# Minibinder variants against an archaeal phage tail assembly protein

Target, a phage tail assembly protein from Archaea: MPLKLQGVLSDKITINDYTFEVKGLSRLKAYEYLKKVQEMKLQSEDKVNVDTVCELENWLVDQAISDEKGRQLVKDLPRNEFDQVINLIFKLSGLELTPESKNS

Starting binder: SSEAERERRRQQREFRILQEWYRENKEKIDKFAEKHKKEFPELASFLKALEKMDPNDPEFGVLLRQMSALFNIAAGHPEFAELFRSLLKKLQ

Computed backbone of the complex, before any changes:
Amino acid sequence: MPLKLQGVLSDKITINDYTFEVKGLSRLKAYEYLKKVQEMKLQSEDKVNVDTVCELENWLVDQAISDEKGRQLVKDLPRNEFDQVINLIFKLSGLELTPESKNS
Amino acid sequence: SSEAERERRRQQREFRILQEWYRENKEKIDKFAEKHKKEFPELASFLKALEKMDPNDPEFGVLLRQMSALFNIAAGHPEFAELFRSLLKKLQ
């Protein structure tokens, strides 16, 4: 009996009446994300480097959203809304810490 | 944006739980980080930042996200898997 699998999860979001797809990271892309996190250096003893974080977040958007207009709309969002998109990417990727019961 | 505020408070709670869990298991987690330094060269630095960061710091969400990814992958190691399961239990 062949194993049936769904593949990466996806969802749709709407910004300014424009709707597009957001996909979770594959296992290989999630490992690539981790490698980038490991390469990131804290520029101060107690703080994350903001420029490096921005590059990583933009990389996540580029992996998760194939729609060029969608990527640009997300990158131009204010911080709190941008964070909601990043949180969605993490949820779809299975990278959240929260147990499954908190998904609803 | 009450939905965004609820999510921020949820993540802030998660961040505090993560800090408490680290403090409770500091010796074991630090030993894991040193043992696997070649695979996770910056893990010790992230753990220092986790321990020191104020949960009200506007950058806590960034650190939480990065630590979440690190821990999910590190949990592939049996010696860390038990520690990770204890964290997930605290997050319930």

All structures and outcomes here are computed predictions, and none has been verified by measurement.

## Helices 2 to 4 of the binder

Introduced into the starting binder, Lys52→Asn/Arg65→Val/Gln66→Tyr lowers predicted affinity. In the baseline, Lys52 pairs with target Asp46 and Gln66 lies against target Val37. Arg65 forms salt bridges with target Glu57 and Asp83, hydrogen-bonds to target Asn87 and rests on target Ile86 and Phe90. The variant has no reliable modelled placement; lost charge pairing is a plausible cause.

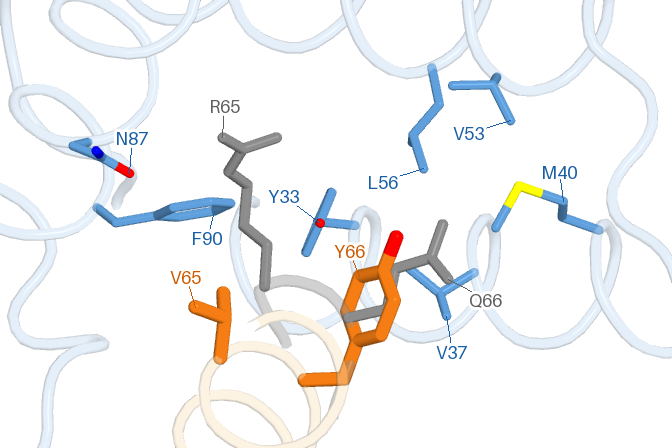
Arg65→Val/Gln66→Tyr near target Val37, Asn87 and Phe90, with old side chains gray, new ones orange and target residues blue. Dashes in these pictures mark polar contacts in a single prediction; some don't hold up in repeat predictions, and the text doesn't count them.

For Phe46→Tyr/Asp57→Glu/Leu91→Val, the predicted outcome is essentially unchanged affinity. The ring at 46 trades target Val37 for Leu42, the shorter Val91 only grazes target Leu97, and position 57 has no lasting contact. Binder Lys48 gains a salt bridge with target Glu45, so gains and losses may cancel. The baseline stays.

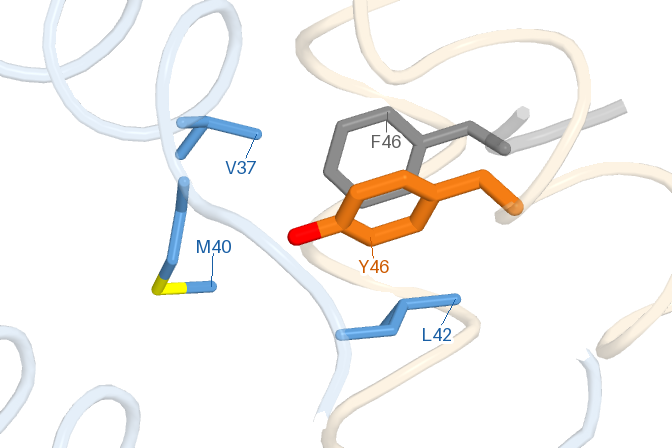
Phe46→Tyr beside target Val37, Met40 and Leu42.

In a word, the prediction for Leu88→Gln is better. Leucine on helix 4 simply rests against target Leu97. Glutamine hydrogen-bonds to that residue's backbone and touches target Pro99, suggesting that this loop rewards a polar partner for its main chain. Gln88 joins the baseline.

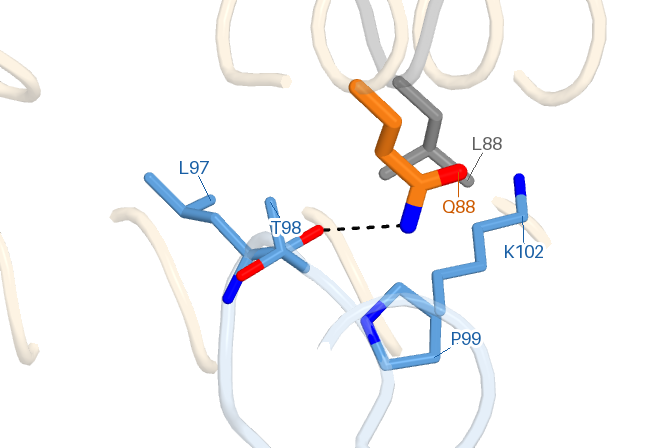
Leu88→Gln beside target Leu97, Thr98 and Pro99.

Ala4→Ser/Ser45→Asp/Asp57→Asn/Ala69→Asp is expected to weaken binding greatly. No dependable complex emerges. In the baseline, Ala4 touches target Gln84, positions 45 and 57 lack stable contacts, and Ala69 sits against target Tyr33 and Phe90. Burying a charge beside those rings is the likeliest problem, though it is not tested alone.

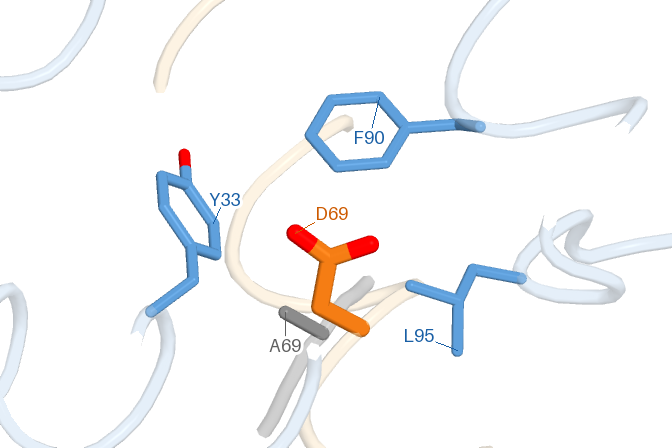
Ala69→Asp among target Tyr33, Phe90 and Leu95.

The call for Glu3→His/Ala69→Tyr/Leu70→Tyr/Gln88→Ile: predicted binding is sharply down. The variant cannot be placed with confidence. Tyrosines may crowd helix 3, where Ala69 meets the target's aromatic rings and Leu70 meets target Leu34 and Gln38. Isoleucine also cannot make the side-chain hydrogen bond of Gln88.

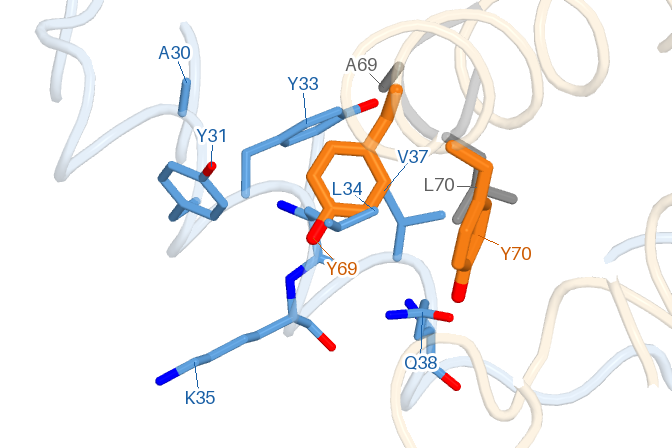
Ala69→Tyr/Leu70→Tyr laid onto the baseline pose, near target Tyr33, Leu34, Val37 and Gln38.

Introduced into this binder, Pro58→Glu is neutral for modelled binding. Neither residue holds a target contact from this loop, which probably explains the tolerance despite small packing shifts elsewhere. The baseline keeps proline.

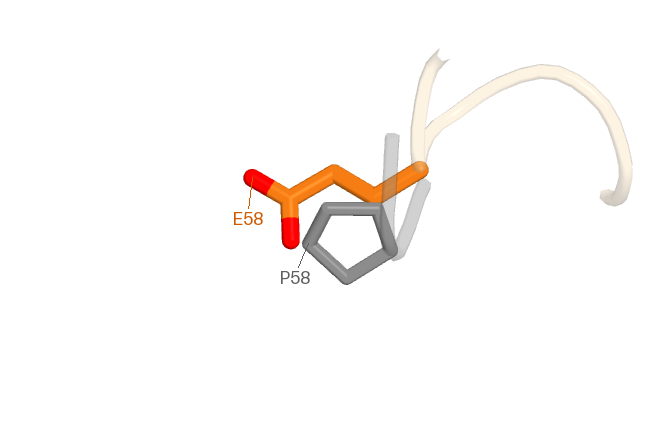
Pro58→Glu, with no target residue close enough to draw.

Glu42→Met/Ala49→Ile/Asn72→His gives improved predicted affinity. On helix 2, Met42 keeps contact with target Gln38, adds a backbone hydrogen bond to it and reaches target Leu42. Ile49 meets target Asp46, where alanine only brushed target Leu42. His72 preserves asparagine's hydrogen bonds to the backbone of target Leu95 and Glu96. Fuller helix 2 packing may explain the gain, and all three mutations carry forward.

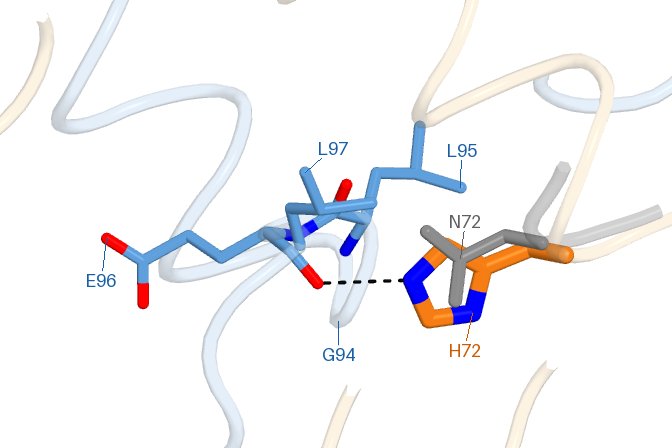
Asn72→His beside target Gly94, Leu95, Glu96 and Leu97.

For Ala4→Ser/Pro41→Val/Arg65→Pro/Leu91→Gln, the predicted outcome is a large loss of affinity. The bound arrangement is uncertain. Proline cannot supply the salt bridges of Arg65 and probably distorts helix 3. The other mutations may disturb packing against target Gln84, Gln38 and Leu97, respectively.

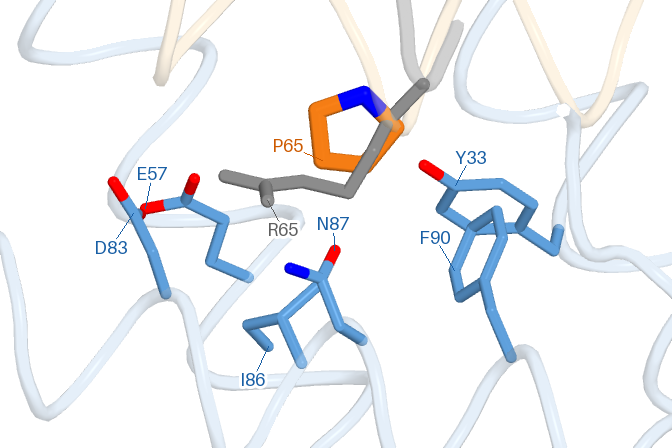
Arg65→Pro facing target Glu57, Asp83, Asn87 and Phe90.

Summed up briefly, the prediction for Ser68→Ile is much worse. The serine on helix 3 hydrogen-bonds to the backbone of target Leu95 and Leu97. Isoleucine still touches target Leu97 but has no hydroxyl, so it probably leaves those backbone groups unsatisfied. New contacts elsewhere do not compensate.

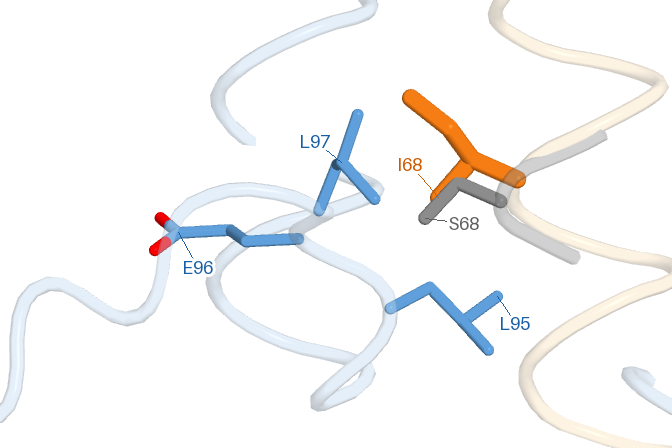
Ser68→Ile beside target Leu95, Glu96 and Leu97.

Ser45→Val/Phe46→Tyr/Leu87→Phe is expected to weaken binding severely. Baseline Phe46 rests on target Val37, while Ser45 and Leu87 only skim target Leu42 and Leu97. Tyr46 appeared earlier in a neutral variant, which casts suspicion on helix-disfavoring Val45 or bulky Phe87. Without a trustworthy complex, the contacts cannot settle it.

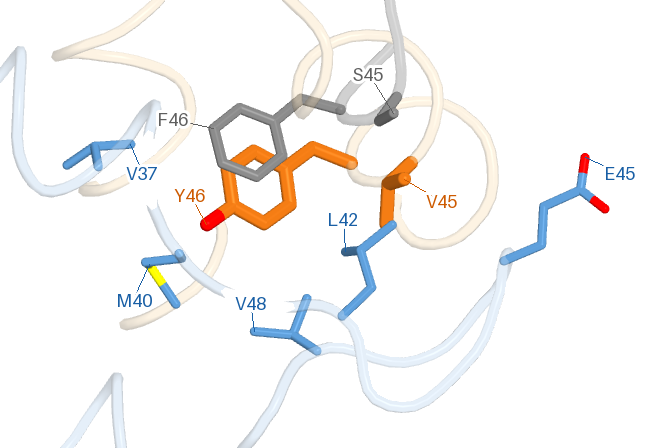
Ser45→Val/Phe46→Tyr near target Val37, Met40 and Leu42.

## Helix 1 and the target's C-terminal loop

The call for Gln11→Lys: predicted binding is up. Glutamine on helix 1 hydrogen-bonds to target Asn87. Lysine lies along that residue and forms a salt bridge with target Glu96, so its length and positive charge appear to suit the site. Lys11 enters the baseline.

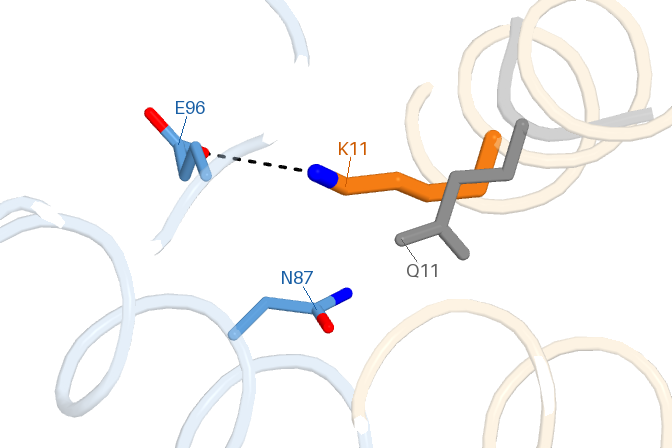
Gln11→Lys with target Asn87 and Glu96.

Introduced into this binder, Ala4→Gln/Met42→Ile/Leu91→Tyr is a setback for modelled binding. Gln4 adds a hydrogen bond to target Asn80, Ile42 exchanges target Leu42 for Met40, and Tyr91 keeps leucine's partners, target Leu97 and Thr98. Binder Glu7 and Lys11 both lose packing against target Asn87, so a looser helix 1 may outweigh the additions.

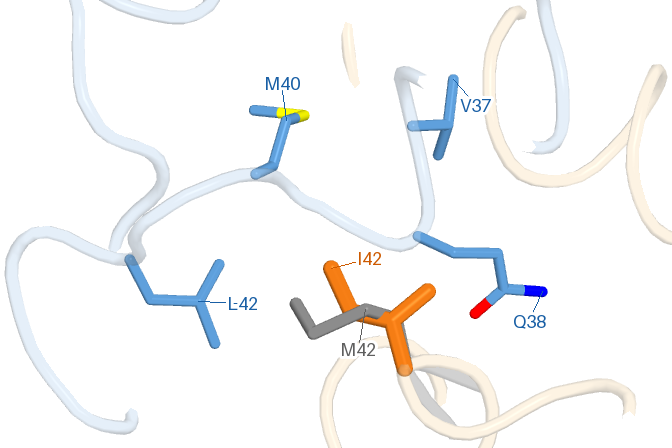
Met42→Ile near target Gln38, Met40 and Leu42.

Lys11→Asn compromises predicted affinity. The short, neutral side chain loses both target Glu96 and Asn87, and binder Ala4 and Glu7 lose contact with target Gln84. This supports the inference that reach and charge at position 11 help seat helix 1.

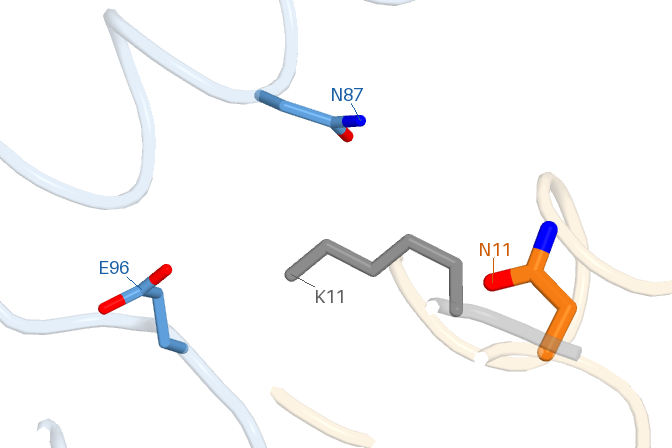
Lys11→Asn with target Asn87 and Glu96.

For Glu3→Met/Phe84→Trp/Leu87→Asp, the predicted outcome is a steep loss of affinity. No convincing placement is found. Baseline Glu3 hardly reaches target Gln84, whereas Phe84 and Leu87 on helix 4 both press against target Leu97. A larger ring and a carboxylate probably spoil that hydrophobic seat.

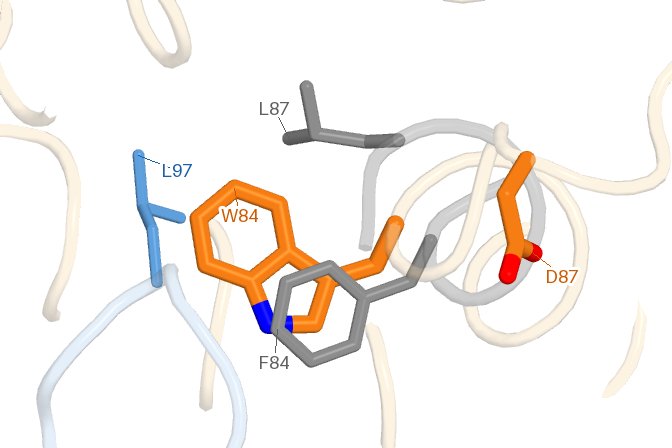
Phe84→Trp/Leu87→Asp laid onto the baseline pose beside target Leu97.

## Helix 3 and its neighbors

In a word, the prediction for Ser45→Lys/Glu59→Leu/Gln66→Leu is better. Lys45 makes fuller contact with target Leu42 than serine does, while Leu59 in the loop loosens contact with target Val48. Leu66 keeps glutamine's partners, target Val37 and Met40, and plausibly matches their nonpolar character better. The contributions are not separated, and all three join the baseline.

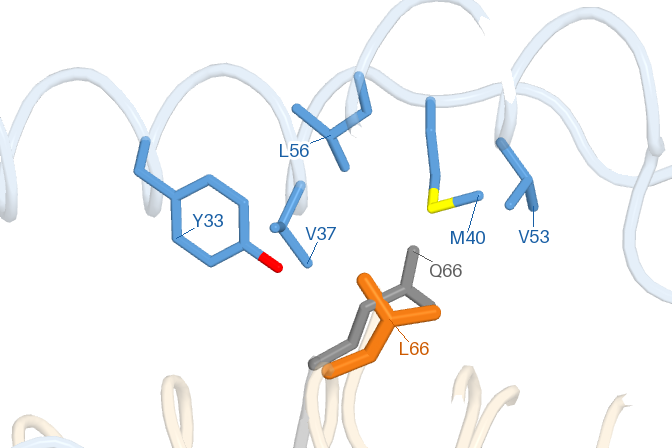
Gln66→Leu among target Tyr33, Val37, Met40 and Val53.

Lys48→His/Ala69→Gln/Gln92→Lys is expected to weaken binding. His48 trades a salt bridge with target Glu45 for a hydrogen bond to target Asp46, and position 92 stays on target Pro99. Gln69 reaches the backbone of target Ala30 but gives up target Phe90. Either the lost charge pair or a polar group in alanine's snug site could be responsible.

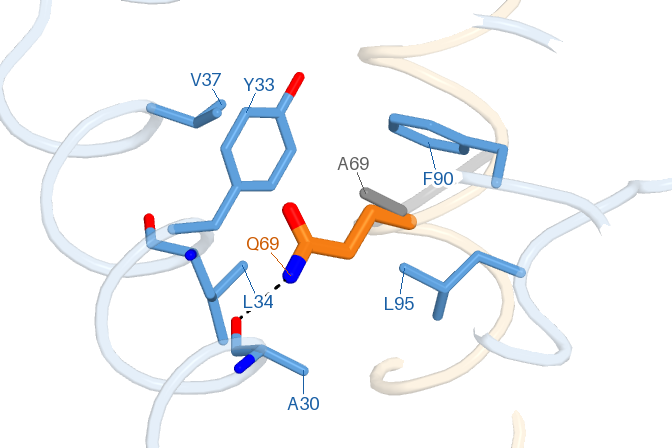
Ala69→Gln among target Ala30, Tyr33, Leu34 and Phe90.

The call for Glu3→Ser/Pro58→Glu/Val62→Ser/Met67→Leu: predicted binding is up. Ser3 turns a glancing contact with target Gln84 into a hydrogen bond, and Ser62 exchanges packing on target Val53 for a hydrogen bond to target Glu57. Glu58, neutral alone earlier, only grazes target Arg79, and position 67 has no persistent contact. The serines are the likeliest contributors, and all four mutations are kept.

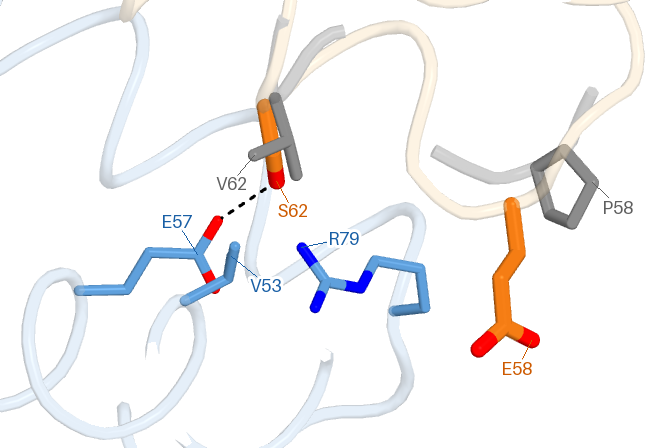
Pro58→Glu/Val62→Ser near target Val53, Glu57 and Arg79.

## The whole interface

This last variant is the best overall, predicted to bind far better than the start, with a confidently modelled interface.

Final binder: SSSAERERRRKQREFRILQEWYRENKEKIDKFAEKHKKEFPMLAKFLKILEKMDPNDELFGSLLRLLSALFHIAAGHPEFAELFRSLQKKLQ

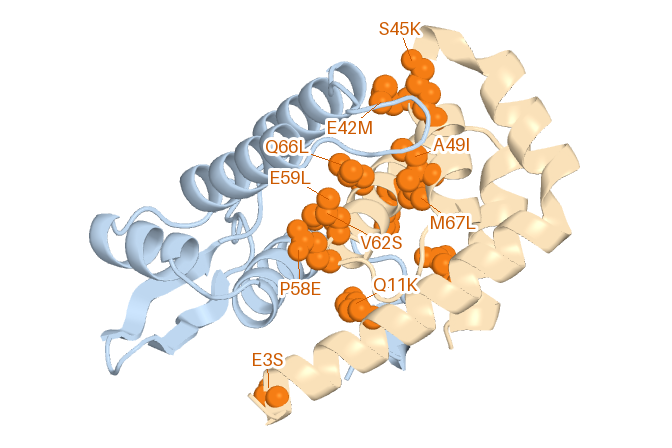
The final complex, with the target pale blue, the binder pale orange and side chains that differ from the start as orange spheres.

The predictions favor an interface centered on binder helix 3: arginine at 65 for target Glu57 and Asp83, a small alanine at 69 against target Tyr33 and Phe90, and leucines at 66 and 70 over target Val37. Beside it, Met42, Lys45 and Ile49 cover target Leu42, while serines at 3 and 62 add hydrogen bonds. These preferences are inferred from combined mutations.

Single mutations give firmer support to polar partners for the target's C-terminal loop: Ser68 and Gln88 for its backbone, and a long, positive Lys11 for target Glu96. The side chain of target Leu97 appears to prefer hydrophobic neighbors, here binder Phe84, Leu87 and Leu91.

The predictions disfavor a bulky nonpolar residue at binder position 68 and a short neutral one at 11. Less directly, they argue against replacing Arg65, putting bulk or charge at 69, and bringing a carboxylate against target Leu97.